Substitutions in a minibinder against flagellar FliJ

The target is the flagellar FliJ protein from Derxia: MAQSRMTGIPNAAAFSHLIERAADERDNAARALANASLLRDDSRNKVEMLETYRRDYLQRMRDGMERVDGPGALAQFGAFVAKLEGAIKQQTEDYAFREQVVAKARAIVLEAERKLRSLETYVARKEAIADLKAARRESKLNDEFAQRIAMTRLAAAGDHA

The starting design is an 84-residue minibinder: MTKKEQIKALYEKIEELFARITKLQKIIIEYKERIKSGDVSEEEKEIARKEIRKLKKIIKILDDQIIEATDKTQELIFEMVFED

Predicted complex (target, then binder):
Amino acid sequence: MAQSRMTGIPNAAAFSHLIERAADERDNAARALANASLLRDDSRNKVEMLETYRRDYLQRMRDGMERVDGPGALAQFGAFVAKLEGAIKQQTEDYAFREQVVAKARAIVLEAERKLRSLETYVARKEAIADLKAARRESKLNDEFAQRIAMTRLAAAGDHA
Amino acid sequence: MTKKEQIKALYEKIEELFARITKLQKIIIEYKERIKSGDVSEEEKEIARKEIRKLKKIIKILDDQIIEATDKTQELIFEMVFED
Repeated sequence: MAQSRMTGIPNAAAFSHLIERAADERDNAARALANASLLRDDSRNKVEMLETYRRDYLQRMRDGMERVDGPGALAQFGAFVAKLEGAIKQQTEDYAFREQVVAKARAIVLEAERKLRSLETYVARKEAIADLKAARRESKLNDEFAQRIAMTRLAAAGDHA
Repeated sequence: MTKKEQIKALYEKIEELFARITKLQKIIIEYKERIKSGDVSEEEKEIARKEIRKLKKIIKILDDQIIEATDKTQELIFEMVFED
């Protein structure tokens, strides 16, 4: 573990591959979050539709049921409402599950983005250090060249002088 | 018709069926009160009892129609909500 890190300096191609893999993982996580969000939204829509039909039925039939005196009609009203309420309960539990899946998918996206940024920051730092070293080397070579020209002129001037 | 329109029509049909049952039940109550009052002959009481039995048979038919319409409504709602 530590041996490979201390003895091998990753080259630009190795870091490019790591960044590409991290970006792919971030993209995959983003697609998973989008899919989970669509399923969560679909589940919420089902709850809302069932609630709407339950509410509309209760509003329409309430007045009629108050005037009807018979076990058959009352039983049918109760059975239908109970069926809708059972479906709503089950679908509400599904929505809660889908919300948890979205939360997990969001956390995975955030972690994948953090890993990608960490790699990008490291590469940017290494490039900045390399650029600084190259500038110092260029400046040193320019100073050495100017010094050689000055010494040549002094030697030539001294021959005449 | 769309499934939404079919469901609305079925809700209206069920509401109408309940209203018809209510009207028949009121008539049955009126016959029962006439029998109880004692203002009518035994022959008139028997006619009223016969009419009550007839009305109860009609109410049963209407009740069966409510069951059928409610089952169809339930089927349509769940198809629309849960089927792709």

All structures and binding effects described here come from computation, and none has been measured.

The first mutant changes Thr22 to Asp in the binder's first helix, and the modelled interaction stays about as strong. Threonine rests against target Arg67, whereas aspartate only grazes Arg67 and Val68, forming no salt bridge despite its charge. Elsewhere, binder Ile21 picks up target Val68, and binder Val81 replaces Met80 against target Tyr53. These shifts bring no net benefit, so the starting design remains the parent, the best design so far and the basis for the next mutant.

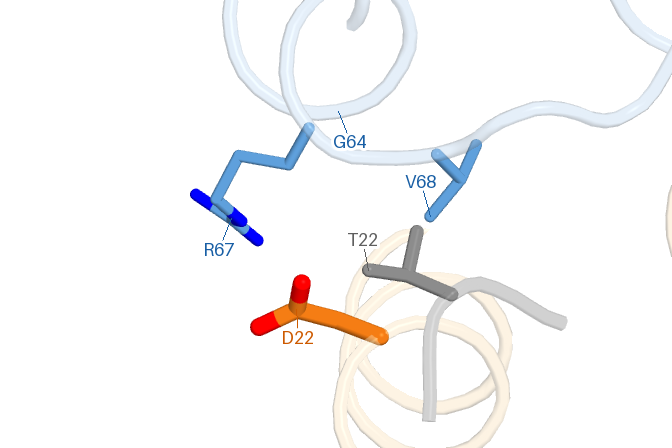
Thr22 to Asp, with the old side chain in gray, the new one in orange, and target Gly64, Arg67 and Val68 in blue. The close-ups each come from a single predicted structure, whose polar contacts are dashed; some don't hold up in repeat predictions, and the text doesn't count them.

Gln25 to Met, a turn further along the first helix, is predicted to weaken binding greatly. Glutamine lies against Asp69 in a target loop, and with methionine the binder cannot be placed on the target with any confidence. A polar amide may suit this acidic neighbor better than a hydrophobic chain does, though there is no reliable structure to confirm it. The parent keeps Gln25.

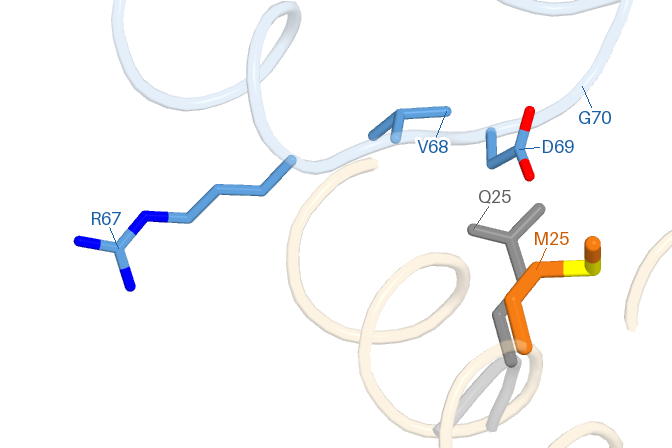
Gln25 to Met, overlaid on the parent's pose, with target Arg67, Val68, Asp69 and Gly70.

With Thr70 to Asp, in the second helix, the modelled interaction gets stronger. Threonine simply leans on target Gln76 and Phe80. Aspartate forms hydrogen bonds to target Tyr57 and Gln76 while nestling against Tyr57 and Phe77. A carboxylate is a good acceptor for a tyrosine hydroxyl and a glutamine amide, which probably accounts for the gain.

The first helix adjusts as well: binder Phe18 reaches target Phe77, binder Ile21 meets target Val68, and binder Glu15 moves its salt bridge from target Arg60 to Arg67, which binder Thr22 releases. This mutant becomes the parent, and Asp70 is carried forward.

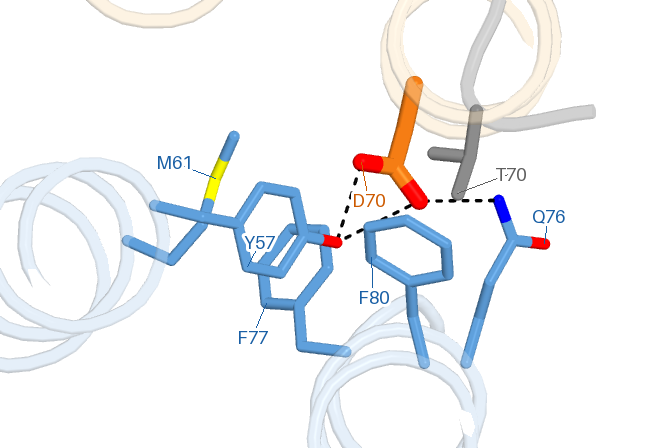
Thr70 to Asp, with target Tyr57, Met61, Gln76, Phe77 and Phe80.

Asp63 to Glu, earlier in the second helix, is far inferior by the score. In the parent, aspartate accepts hydrogen bonds from the backbone of target Gly72 and Ala73. The mutant docks differently, with glutamate touching target Leu132 and forming a salt bridge to Arg136. Since the charge is unchanged, the extra methylene may be enough to spoil the geometry of the backbone bonds. The substitution is discarded, new salt bridge and all.

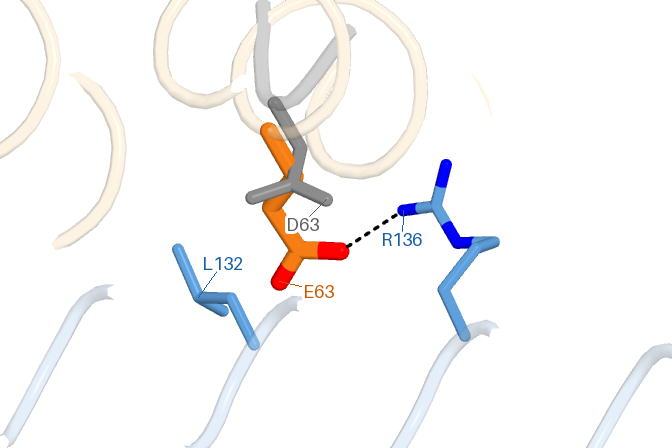
Asp63 to Glu, with the parent overlaid on the mutant's pose, beside target Leu132 and Arg136.

Changing Glu16 to Lys in the first helix leaves predicted binding essentially unchanged. Neither side chain makes a lasting contact with the target, which is probably why a charge reversal is tolerated. Binder Glu15 loses its salt bridge to target Arg67, and binder Met80 gains contact with target Met49. The parent stays as it is.

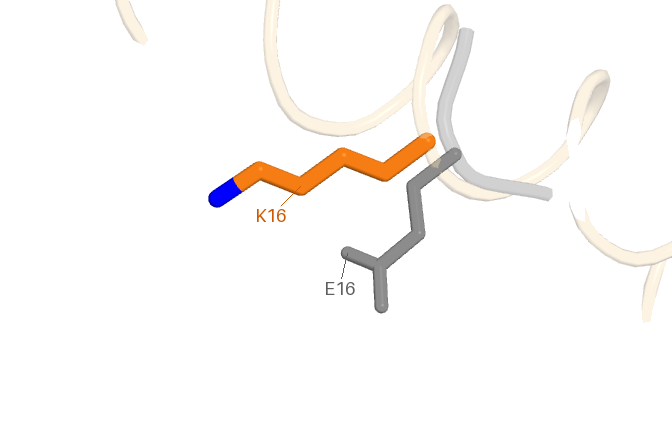
Glu16 to Lys, with no target residue near enough to be drawn.

Tyr11 to Glu, also in the first helix, makes the modelled interaction much weaker. The tyrosine lies across target Tyr57, Arg60 and Met61, whereas the mutant has no dependable placement. One might expect glutamate to pair with the arginine, but it offers little to replace the broad ring surface that appears to suit the aromatic and methionine neighbors. Tyr11 is retained.

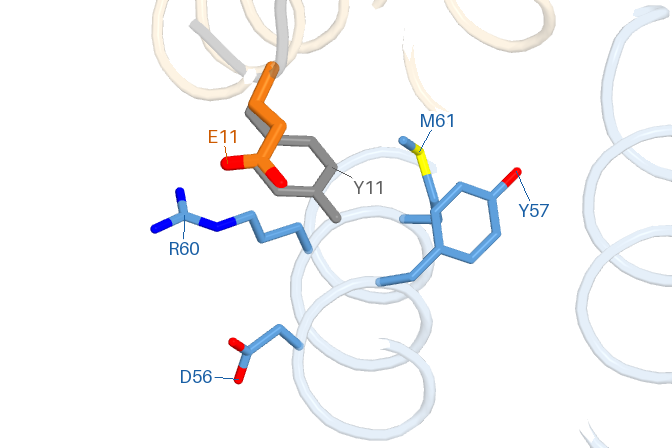
Tyr11 to Glu, overlaid on the parent's pose, with target Asp56, Tyr57, Arg60 and Met61.

The mutant with Ile77 to Phe, in the second helix, is far inferior to the parent by the score. Isoleucine fits against target Tyr53 and Phe80. Phenylalanine keeps Tyr53 but trades Phe80 for Leu50. Although binder Asp70 gains target Met61, the first helix suffers: binder Ile7 loses target Tyr53, and binder Tyr11 loses target Tyr57 and Met61. The larger ring seems to disturb packing well beyond its own site, and it is not kept.

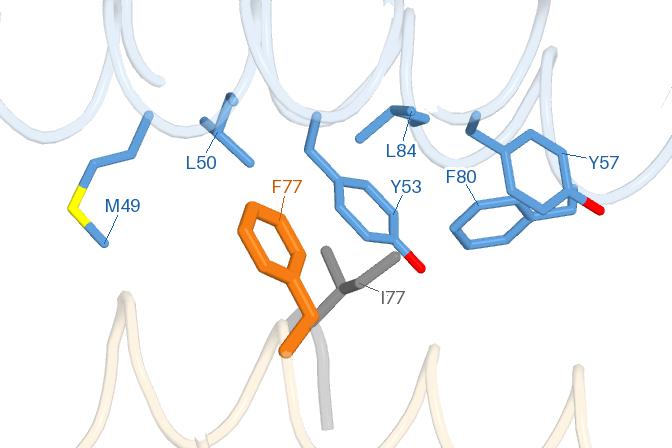
Ile77 to Phe, with target Met49, Leu50, Tyr53, Tyr57, Phe80 and Leu84.

Asp63 to Asn is predicted to weaken binding sharply. The binder again docks in another way, and asparagine ends up on target Leu132 without the backbone bonds to Gly72 and Ala73. Asparagine is about the size of aspartate, but it is neutral and has a donor in place of one acceptor. Taken with the glutamate result, this suggests that the site needs both the short reach and the carboxylate. The parent keeps Asp63.

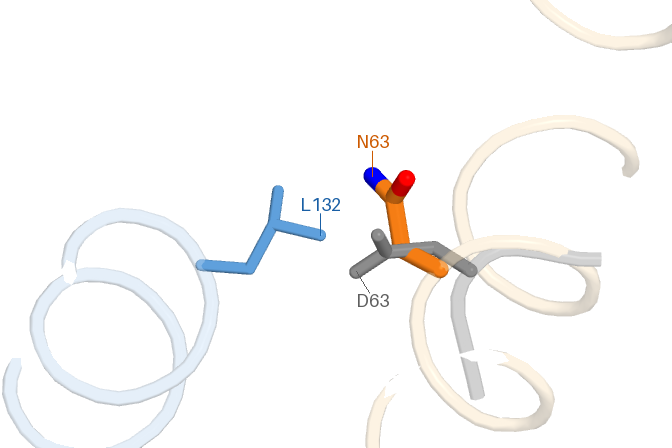
Asp63 to Asn, with the parent overlaid on the mutant's pose, beside target Leu132.

When the substitution is Tyr11 to Lys, the modelled interaction gets far weaker. No trustworthy arrangement of the complex emerges to replace the one in which the ring covers target Tyr57, Arg60 and Met61. Lysine could be repelled by Arg60, but glutamate fares badly too, so loss of the ring's packing is the likelier common cause. This mutant is set aside.

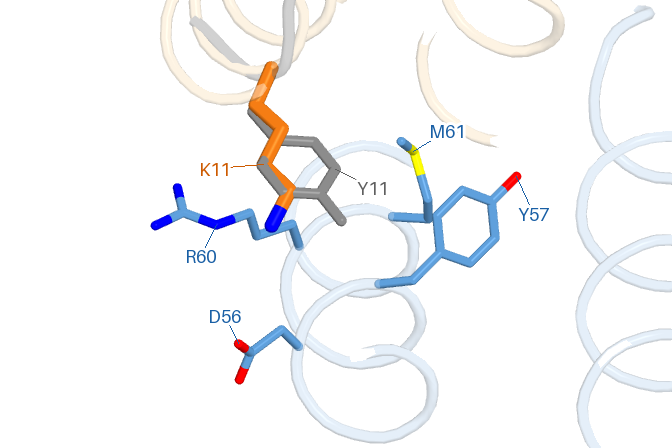
Tyr11 to Lys, overlaid on the parent's pose, with target Asp56, Tyr57, Arg60 and Met61.

Met80 to Asp, near the end of the second helix, is superior by the score. Methionine only rests on target Tyr53, while aspartate keeps that contact and adds a hydrogen bond to the same residue. No other contacts change, so the new bond is the likely source of the gain. As at position 70, a short carboxylate finds a target tyrosine's hydroxyl. This mutant becomes the parent, carrying both Asp70 and Asp80.

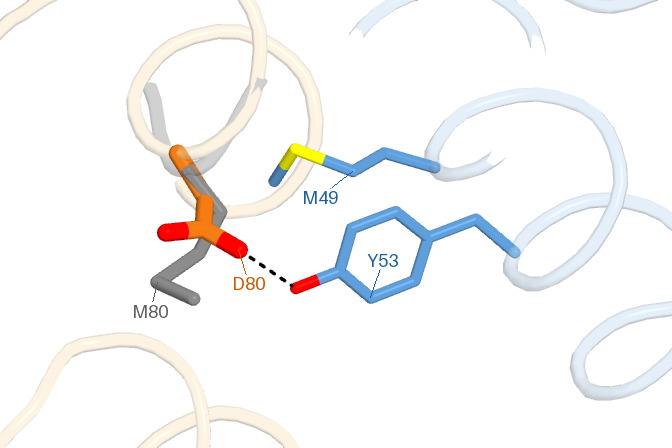
Met80 to Asp, with target Met49 and Tyr53.

At the next position in the helix, Val81 to Ala weakens predicted binding by a wide margin. Valine sits among target Lys46, Met49, Leu50 and Tyr53, and the alanine mutant finds no convincing position on the target. A lone methyl group is probably too small to fill this largely hydrophobic patch. Val81 stays.

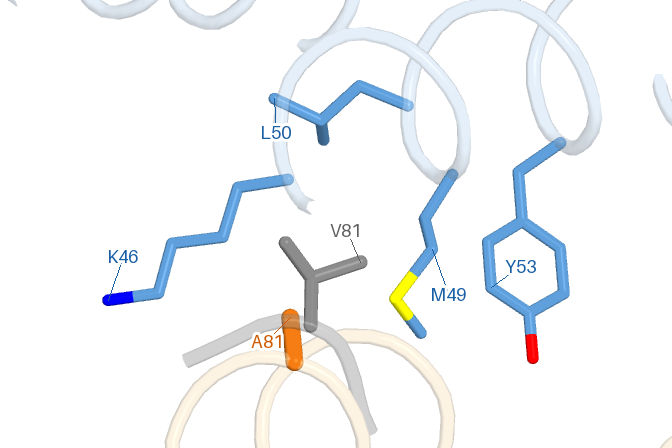
Val81 to Ala, overlaid on the parent's pose, with target Lys46, Met49, Leu50 and Tyr53.

Val81 to Trp makes the modelled interaction much weaker as well. The binder's placement is again uncertain, so no new contacts can be assigned. The indole is presumably too bulky for the space that valine occupies between target Lys46, Met49, Leu50 and Tyr53. With a smaller and a larger side chain both rejected, the site appears to select for size and shape as well as hydrophobicity.

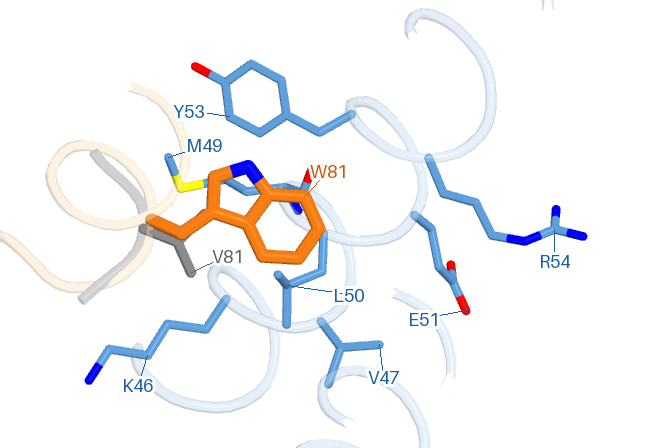
Val81 to Trp, overlaid on the parent's pose, with target residues including Lys46, Met49, Leu50 and Tyr53.

By the score, Phe78 to Gln in the second helix is greatly inferior. The phenyl ring spans target Phe80, Lys83, Leu84 and Ala87, a mostly nonpolar surface to which even lysine can contribute its hydrocarbon stem. Glutamine holds no consistent contact, and the binder shifts to a different pose. The ring probably acts as an anchor that a polar amide cannot replace, and the parent retains it.

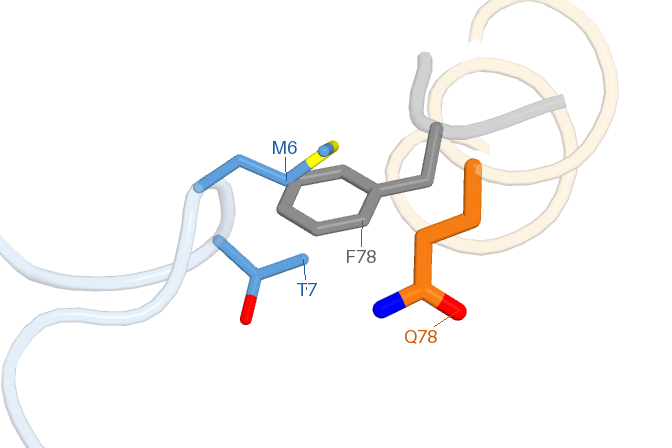
Phe78 to Gln, with the parent overlaid on the mutant's pose, beside target Met6 and Thr7.

Asp80 to Leu is predicted to weaken binding. Leucine touches target Met49 as well as Tyr53, but it cannot form aspartate's hydrogen bond, and binder Val81 loses its own contact with Tyr53. Both methionine and leucine trail aspartate here, supporting the inference that the polar bond is worth more than extra hydrophobic surface. Asp80 remains in the parent.

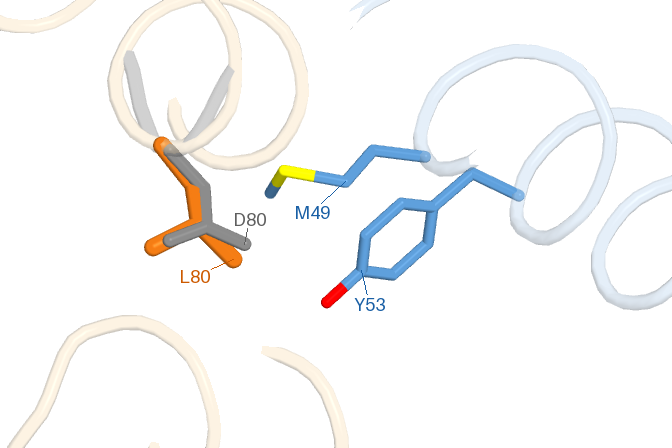
Asp80 to Leu, with target Met49 and Tyr53.

With Tyr11 to Val, the modelled interaction gets weaker, though the drop is smaller than for glutamate or lysine. Valine still reaches target Arg60 but misses Tyr57 and Met61. Binder Ile14 also loses target Met61, and binder Ile66 loses target Phe77. A small nonpolar side chain seems able to preserve the docking while covering too little of the surface under the ring. The substitution is dropped.

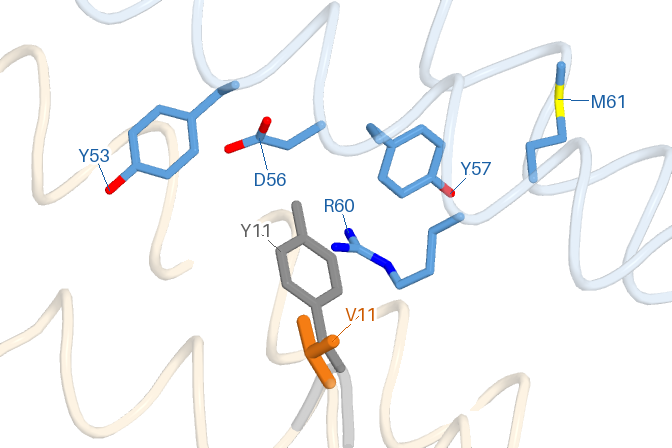
Tyr11 to Val, with target Tyr53, Asp56, Tyr57, Arg60 and Met61.

Ile67 to Asp, in the second helix, proves far inferior by the score. Isoleucine rests on target Ala73 and has a backbone hydrogen bond with Gln76. The mutant binds in another arrangement, where aspartate pairs with target Lys133. Burying a charge against alanine's methyl group is probably costly, so the benefit of aspartate at positions 70 and 80 does not extend here. The parent keeps Ile67.

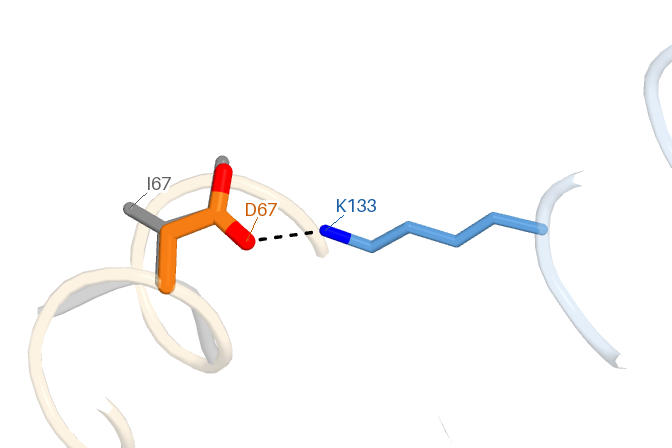
Ile67 to Asp, with the parent overlaid on the mutant's pose, beside target Lys133.

Predicted binding weakens with Phe82 to Ile, at the tip of the second helix. Phenylalanine lies against target Lys46 and Leu50, while isoleucine only brushes Lys46. Both are hydrophobic, so the loss probably reflects the shorter reach of the branched side chain. Phe82 is kept.

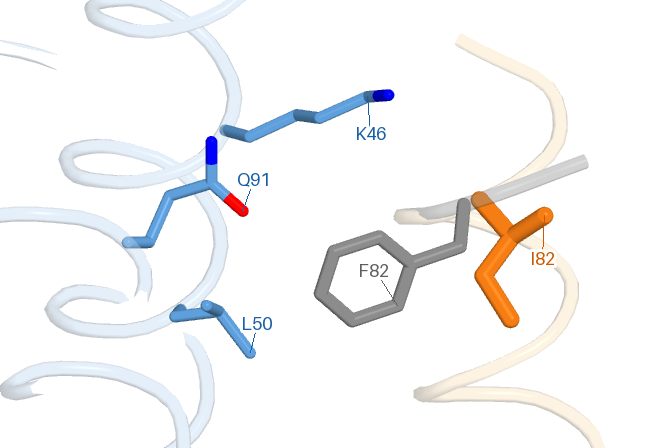
Phe82 to Ile, with target Lys46, Leu50 and Gln91.

Gln25 to Tyr, in the first helix, leaves the modelled interaction far weaker, and no reliable docking is found. In the current parent, glutamine merely skims target Arg67, Val68 and Asp69, so its contacts do not explain so large a loss. Like methionine, tyrosine may be too hydrophobic or the wrong shape for a position beside this loop. The parent is unchanged.

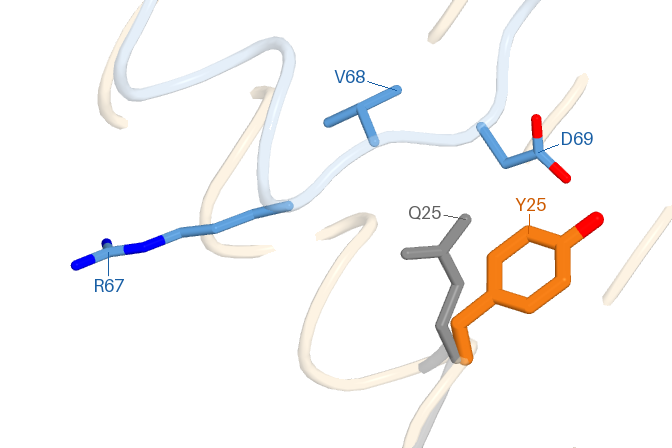
Gln25 to Tyr, overlaid on the parent's pose, with target Arg67, Val68 and Asp69.

The best design overall combines Thr70 to Asp with Met80 to Asp. It is far superior to the starting design by the score, and its interface is predicted with confidence.

Its sequence is: MTKKEQIKALYEKIEELFARITKLQKIIIEYKERIKSGDVSEEEKEIARKEIRKLKKIIKILDDQIIEADDKTQELIFEDVFED

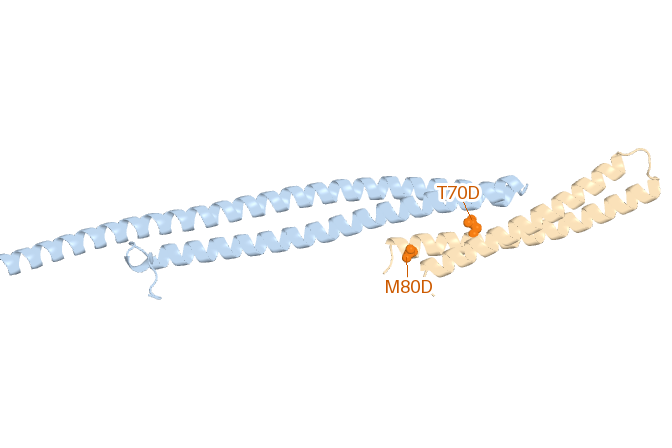
The whole final complex, with the target in pale blue, the binder in pale orange, and the substituted side chains Asp70 and Asp80 as orange spheres.

For this target, the predictions favor a closely fitted hydrophobic face with short hydrogen-bond acceptors beside the target's tyrosines. Aromatic rings are preferred at binder position 11, over target Tyr57, Arg60 and Met61; at 78, over target Phe80, Lys83, Leu84 and Ala87; and at 82, against target Lys46 and Leu50. Branched aliphatic residues suit position 67 at target Ala73, position 77 between target Tyr53 and Phe80, and position 81 in the patch around target Met49 and Leu50. Binder Ile7, Ile14, Phe18, Ile21 and Ile66 extend this face, although no mutant tests them.

Aspartate is favored at binder position 70, where it bonds to target Tyr57 and Gln76, and at 80, where it bonds to target Tyr53. The predictions also favor keeping binder Asp63 and Gln25, even though neither is among the main contacts of the final model, while the substitutions tried at 16 and 22 make little difference. They disfavor replacing the rings with charged, polar or smaller residues, adding bulk at 77, making 81 much smaller or larger, putting an acid at 67, and trading the hydrogen bond at 80 for hydrophobic contact alone.